The starting design was an 89-residue, three-helix minibinder directed at a DUF721 domain-containing protein from Bacteroidales. All structures and binding effects described here were computed; none was measured.

Target sequence: MSRIERKQAISIGDALKEMFKRSKASATHNTRRIFMAWDEASGAREFTIKKYFRAGVLYITVKSSVLATQLNMQKTWLLEKINTILSDDPLFIKDDANVGFVNELRIK

Starting design: GLLPLDVVKKILDKFAKMIAKIFRKEKKKRKGVEITDKDIDEYLKMIGKEVKKTFKEIEKEYGPLGISDKELKMIAELLVDFLINLLAQ

Predicted structure:
């Protein structure tokens, strides 16, 4: 406790987010928000086999090469849409030092 | 909603105990099995129920806290992400 006790009101959500920022839990949380944004942006949740995020790059593996080709033709639009979804997502921790917005999308 | 810090600390202590219990059970059960989207959905259901139960218990002691269903969902999602982080080692 501090020497001068200050009674402050805080939301539980904000307290948990602050704990996540002080630990590496925020990276796992933000990565999951990114994966959900892919599902929403692409409409390809049921056809996505694997999602992986590292160093600003979202790696997507889909069920067929035909689908991968189609999604790659829309890659720039999909990337922009994913980041718009994240920008509007109240659960995404926008100021996280390790996992932030998606810089690059790779689909195979 | 905003709550006094001492109430928040009590709720967080209950969440820590809940997560530790689930973690111990799930780590033993899974033994290296990869966590799927289906597993995450099941954790959201289970932890969502436990979060609601925790708030009901606290409200018995402190009266209504004014926590919305939206806030309960946000808390459950954050706790699931914490659990997943622990299980991934």
């Amino acid at each position: 406790m501090s020497r001068i006790e200050r009674k402050q009101a805080i939301s539980i959500g904000d307290a948990l987010k602050e704990m996540f920022k002080r630990s590496k839990a925020s990276a796992t949380h933000n990565t999951r928000r990114i994966f959900m944004a892919w599902d929403e942006a692409s409409g390809a949740r049921e056809f996505t086999i694997k999602k992986y995020f590292r160093a600003g790059v979202l790696y997507i593996t889909v069920k067929s090469s035909v689908l991968a080709t189609q999604l790659n033709m829309q890659k720039t639009w999909l990337l922009e849409k994913i980041n718009t979804i994240l920008s509007d997502d109240p659960l995404f921790i926008k100021d996280d030092a390790n996992v932030g917005f998606v810089n690059e999308l790779r689909i195979k | 909603g905003l709550l006094p810090l001492d109430v928040v600390k009590k709720i967080l202590d209950k969440f820590a105990k809940m997560i530790a219990k689930i973690f111990r059970k799930e780590k033993k059960k899974r033994k290296g099995v990869e966590i799927t989207d289906k597993d995450i959905d099941e954790y959201l259901k289970m932890i969502g129920k436990e979060v609601k139960k925790t708030f009901k218990e606290i409200e018995k002691e402190y009266g209504p806290l004014g926590i919305s269903d939206k806030e309960l969902k946000m808390i459950a999602e954050l706790l699931v992400d914490f659990l997943i982080n622990l299980l991934a080692q």

The binder's N-terminus lay along a target loop, with backbone hydrogen bonds from Leu3 and Leu5 to target Ile10 and Gln8, respectively. Nonpolar side chains from all three helices gathered around target Ile12 and Leu16. Helix 3 also covered target Phe20 and formed salt bridges with target Arg32 and Arg33. Each variant carried swaps in the binder and was compared with the best design so far, the incumbent.

## Variant 1

The swaps p.Leu78Tyr and p.Phe82Asp changed helix 3, where Leu78 touched target Leu16 and Phe20, and Phe82 touched target Phe20 and Ala25. The variant was predicted to bind about as well as the start, which remained the incumbent. Tyr78 kept both contacts, whereas Asp82 only grazed target Phe20. The larger tyrosine may have offset the lost ring.

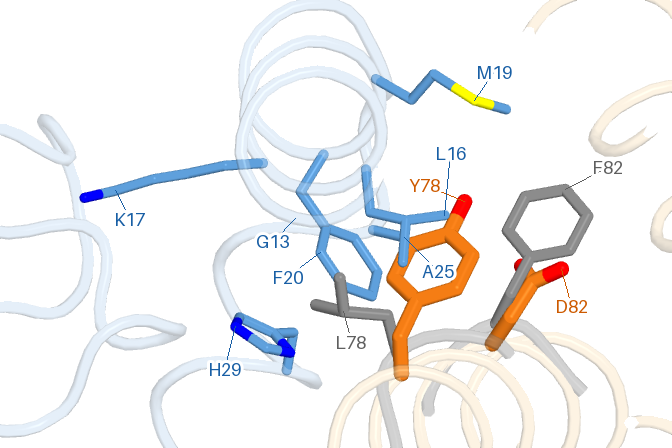
The p.Leu78Tyr and p.Phe82Asp swaps, with old side chains gray, new ones orange, and target residues including Leu16, Phe20 and Ala25 blue. Each close-up shows one of several predicted models, with close polar atoms joined by dashes; the discussion ignores those that don't recur across predictions.

## Variant 2

Here p.Leu2Pro accompanied p.Leu78Phe. Leu2, in the N-terminal loop, lay against target Ala9, Ile10 and Ser11, and Leu78 against target Leu16 and Phe20. Together the swaps had little effect on modelled binding and were dropped. Pro2 retained only target Ala9, while Phe78 added target Lys17, His29 and Leu91, so loss and gain may have cancelled.

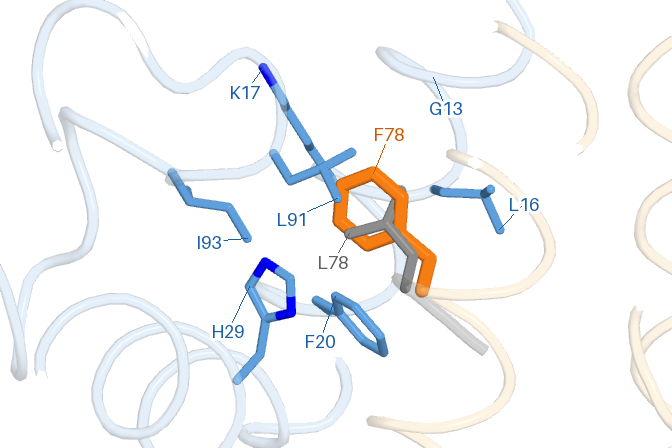
The p.Leu78Phe swap among target Leu16, Lys17, Phe20, His29 and Leu91.

## Variant 3

This variant combined p.Leu44Glu, at a helix 2 site without lasting target contact, and p.Leu78Ile, facing target Leu16 and Phe20. Relative to the incumbent, the pair lowered predicted affinity and was discarded. The binder could not be placed reliably, so contacts offered no explanation. A charge among the helices or a β-branched residue within one might have disturbed the fold.

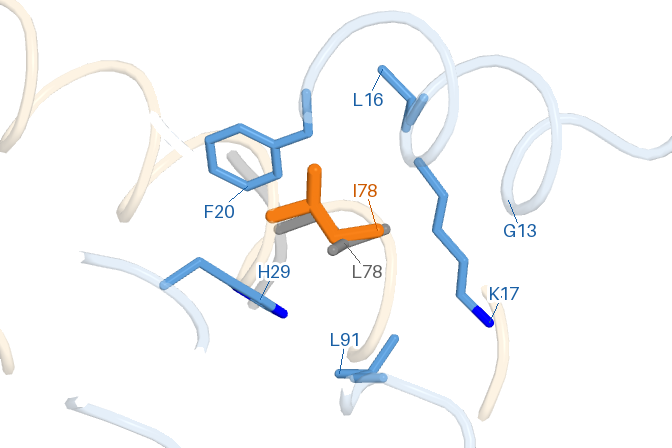
The p.Leu78Ile swap near target Leu16 and Phe20.

## Variant 4

The swap p.Leu79Trp enlarged a helix 3 residue resting on target Leu16. It made for an essentially unchanged binder in the predictions and was not kept. Trp79 also reached target Met19, apparently without net benefit.

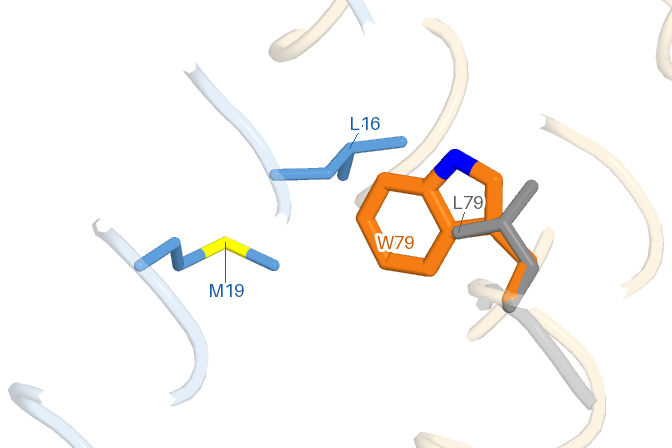
The p.Leu79Trp swap beside target Leu16 and Met19.

## Variant 5

Near the end of helix 3, p.Asn85Phe replaced an amide that touched and hydrogen-bonded to target Thr28. Binding was expected to be far stronger than the incumbent's, and the variant took its place. Phe85 gave up the hydrogen bond but spread across target Lys24, Ala25 and Thr28. Burying their nonpolar portions probably outweighed a polar interaction that water could also supply.

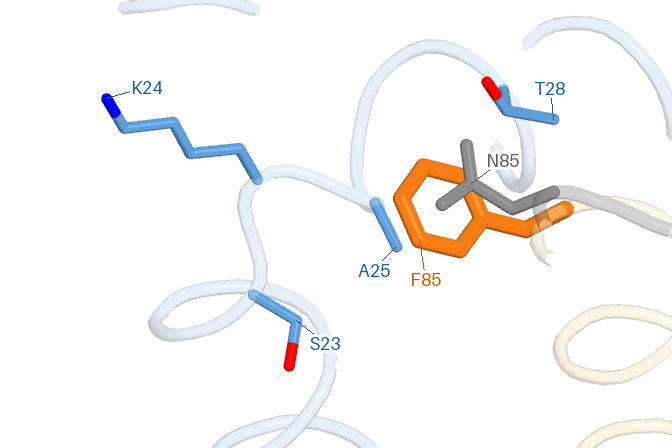
The p.Asn85Phe swap beside target Lys24, Ala25 and Thr28.

## Variant 6

The swap p.Phe85Gln replaced the ring covering target Lys24, Ala25 and Thr28. It was predicted to leave the design less able to bind, so Phe85 stayed. Gln85 no longer reached target Lys24, and binder Ile84 lost target Arg32. With both amides inferior to phenylalanine, this patch appeared to prefer a broad hydrophobic face.

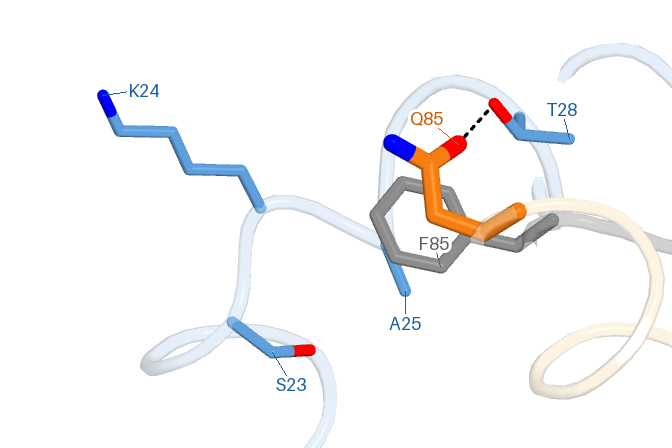
The p.Phe85Gln swap beside target Lys24, Ala25 and Thr28.

## Variant 7

The swaps p.Phe55Leu and p.Phe82Tyr altered a helix 2 contact with target Ile12 and a helix 3 ring that by then touched target Met19 and Phe20. The variant was predicted to bind better and became the incumbent. Leu55 only brushed target Ile12, Tyr82 added target Ala25, and binder Leu12 gained target Ala15. The helices may have settled more favorably, but neither swap could be credited alone.

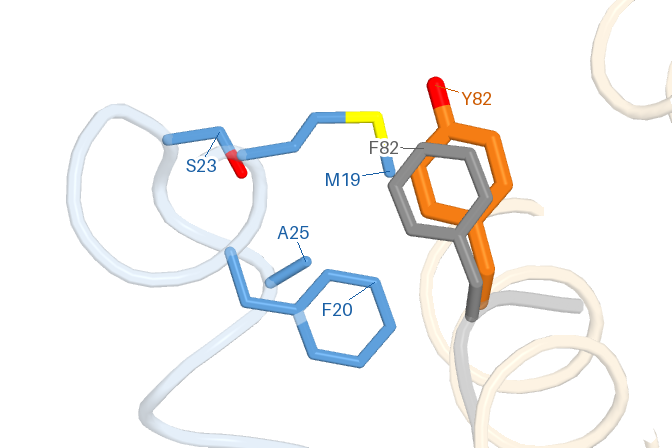
The p.Phe82Tyr swap near target Met19, Phe20 and Ala25.

## Variant 8

In helix 3, p.Leu78Asn was paired with p.Phe85Tyr. Leu78 sat among target Gly13, Leu16, Lys17, Phe20 and Leu91, and Phe85 on target Lys24, Ala25 and Thr28. The pair severely impaired computed binding and was dropped. Tyr85 preserved its contacts, but Asn78 kept only target Phe20, and neighboring packing on target Leu16 and Met19 disappeared. An amide in a hydrophobic site was the likelier cause, although it was not isolated.

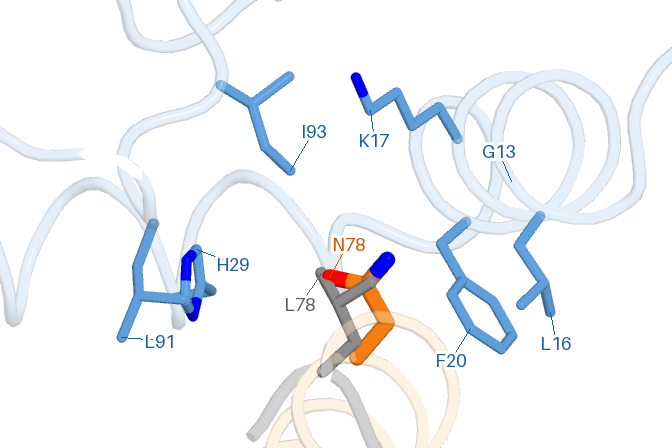
The p.Leu78Asn swap among target Gly13, Leu16, Lys17, Phe20 and Leu91.

## Variant 9

Here p.Leu3Phe accompanied p.Leu78Ile. Leu3 touched target Ile12 and paired with the target Ile10 backbone, while Leu78 filled the site around target Leu16 and Phe20. Predicted affinity fell below that of the incumbent, which stayed. Phe3 preserved the loop contacts, but Ile78 lost target Gly13 and Lys17. Isoleucine's second appearance in a weaker variant suggested that shape mattered alongside hydrophobicity.

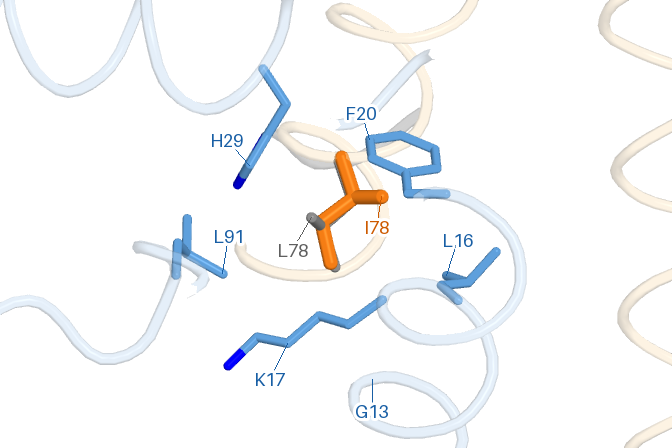
The p.Leu78Ile swap among target Gly13, Leu16, Lys17 and Phe20.

## Variant 10

The swaps p.Leu3Met and p.Leu79Phe replaced the loop leucine on target Ile12 and a helix 3 leucine on target Leu16. They made for a worse predicted binder and were discarded. Both new residues kept their partners. Elsewhere, contacts with target Ala15 and Met19 were lost as others with target Leu16 and His29 appeared, leaving no clear explanation.

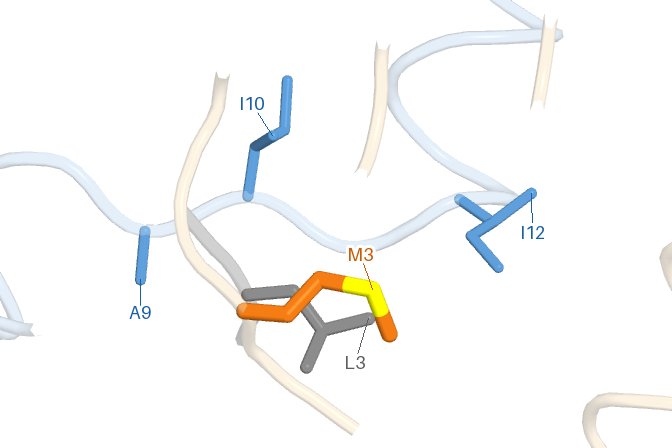
The p.Leu3Met swap beside target Ala9, Ile10 and Ile12.

## Variant 11

This variant combined p.Val8Leu in helix 1 with p.Ile84Gln in helix 3, where the old residues touched target Ile10 and Arg32, respectively. Binding was expected to be weaker than the incumbent's, and neither swap was kept. Leu8 added target Ile12 and Ala15, Gln84 shifted to target Thr28, and binder Tyr82 lost target Met19. Crowding by leucine or loss of the nonpolar isoleucine could have been responsible.

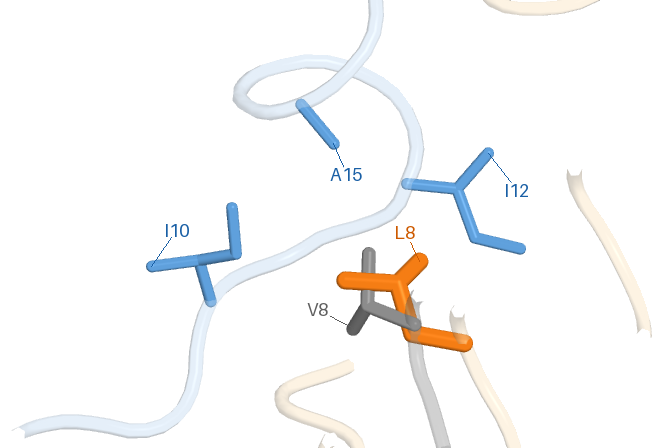
The p.Val8Leu swap beside target Ile10, Ile12 and Ala15.

## Variant 12

The swaps were p.Ala16Gln in helix 1 and p.Asp81Ser in helix 3. Ala16 had no persistent target contact, while Asp81 hydrogen-bonded to target His29 and formed a salt bridge with target Arg32. The variant was predicted to be better able to bind and became the incumbent.

Gln16 reached target Met19, Ser81 hydrogen-bonded to target His29 and Arg32, and binder Glu77 took over the salt bridge. Either the added reach or the rearranged polar network may have helped. Binder Tyr82 lost target Met19 here too, so that contact was apparently dispensable.

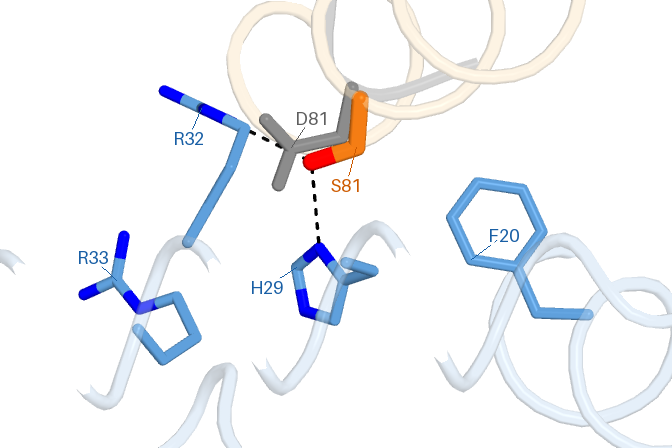
The p.Asp81Ser swap near target Phe20, His29 and Arg32.

## Variant 13

In helix 1, p.Ile11Phe replaced a residue touching target Ile12. The variant was predicted to bind about the same and was not kept. The ring met only the same partner, suggesting that its extra bulk found little use.

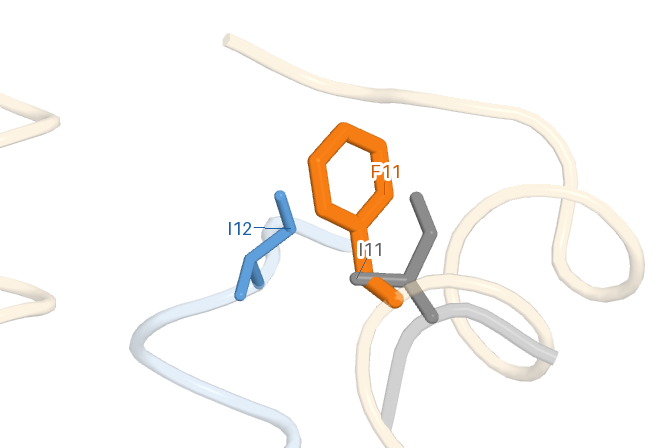
The p.Ile11Phe swap beside target Ile12.

## Variant 14

The helix 3 swaps p.Ile75Phe and p.Ser81His replaced a contact with target Ile12 and the serine bonded to target His29 and Arg32. They greatly impaired modelled binding and were dropped. Phe75 kept its partner. His81 pressed against target Phe20, His29 and Arg32 but lost the hydrogen bond to the arginine. Binder Glu77 lost target Arg32 and Leu91, and other salt bridges rearranged. Histidine may have crowded this junction, although a cost from Phe75 could not be excluded.

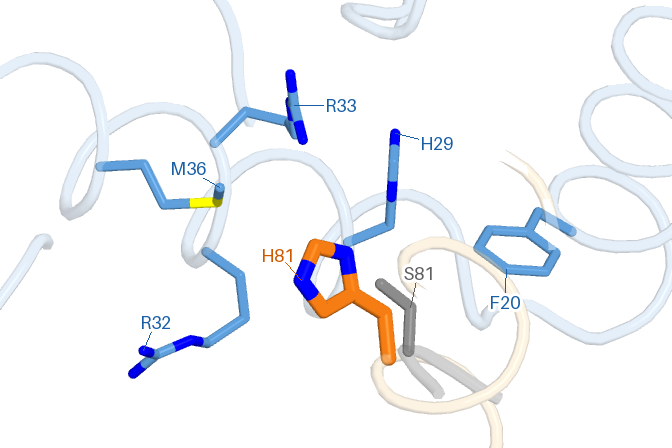
The p.Ser81His swap near target Phe20, His29 and Arg32.

## Variant 15

The swap p.Ile58Val shortened a helix 2 residue with no sustained target contact. Computed affinity stayed near baseline, and the incumbent was retained. Val58 also lay off the interface, where losing a methyl group presumably mattered little.

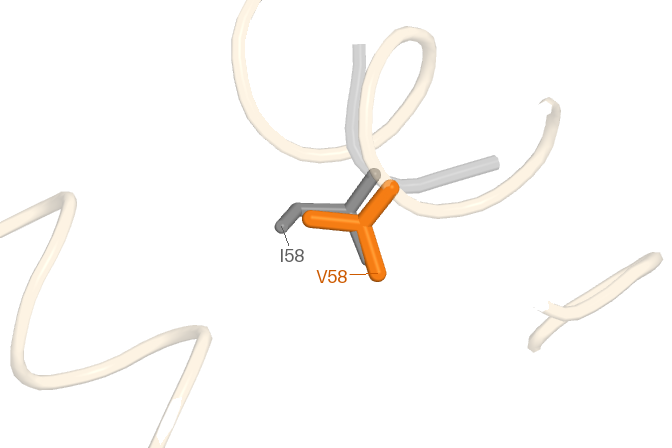
The p.Ile58Val swap, with no target residue close enough to be drawn.

## Variant 16

This variant paired p.Met46Glu, off the interface in helix 2, with p.Met74Asp, which in helix 3 replaced a contact with target Leu91. The pair made for a better predicted binder and was carried forward. Glu46 made no lasting contact, and Asp74 still touched target Leu91. Binder Asp41 replaced binder Asp37 as the partner of target Arg45, binder Glu77 gained a backbone hydrogen bond to target Arg32, and binder Ser81 met target Phe20. Added negative charge may have suited the target's arginines, but neither new acid formed a salt bridge with them, and their effects were not separated.

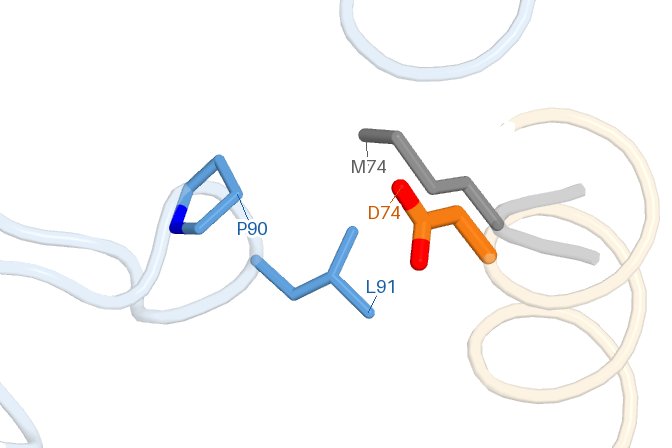
The p.Met74Asp swap beside target Pro90 and Leu91.

## Variant 17

The swap p.Leu55Val trimmed a helix 2 residue that only skimmed target Ile12. Binding was expected to be on par with the incumbent's, and Leu55 stayed. Val55 lost that marginal contact, which had probably contributed little.

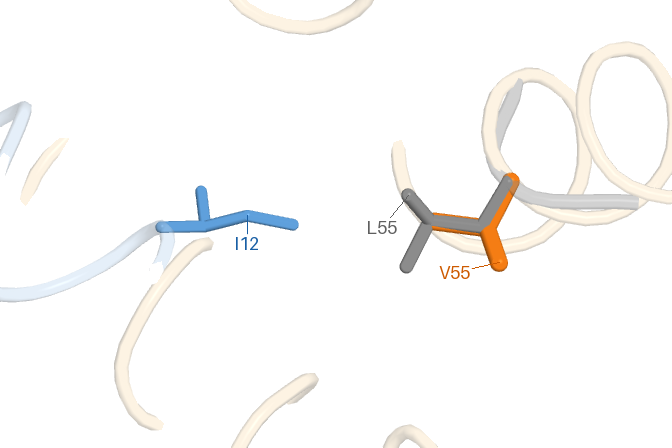
The p.Leu55Val swap near target Ile12.

## The final design and what the predictions favored

Variant 16 was the best overall and was predicted to bind far better than the start, with a confidently modelled interface. It carried p.Ala16Gln, p.Met46Glu, p.Phe55Leu, p.Met74Asp, p.Asp81Ser, p.Phe82Tyr and p.Asn85Phe.

Final design: GLLPLDVVKKILDKFQKMIAKIFRKEKKKRKGVEITDKDIDEYLKEIGKEVKKTLKEIEKEYGPLGISDKELKDIAELLVSYLIFLLAQ

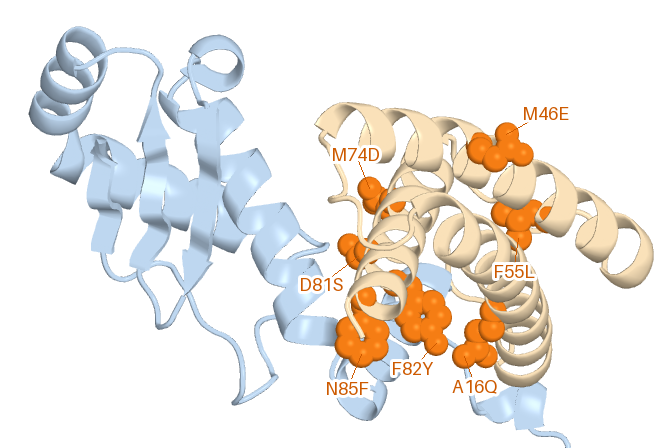
The final complex, with the target pale blue, the binder pale orange, and side chains that differ from the start as orange spheres.

The predictions favored a binder that paired the backbone of its residues 3 and 5 with target Ile10 and Gln8 and surrounded target Ile12 and Leu16 with nonpolar side chains. Helix 3 carried much of the rest. The clearest preference was for phenylalanine over an amide at binder position 85, across target Lys24, Ala25 and Thr28. Position 78 suited leucine and appeared to tolerate aromatic rings.

On the less certain evidence of paired swaps, the predictions also favored binder Tyr82 over target Phe20, Gln16 beside target Met19, and a small hydrogen-bonding residue at 81 facing target His29 and Arg32. Binder Glu77 and Asp41 supplied acidic partners for target Arg32 and Arg45. The choices to avoid, also seen only in pairs, were asparagine or isoleucine at binder position 78 and bulky histidine at 81. Larger side chains at binder positions 3, 8, 11, 75 and 79 appeared in no variant with improved predicted binding.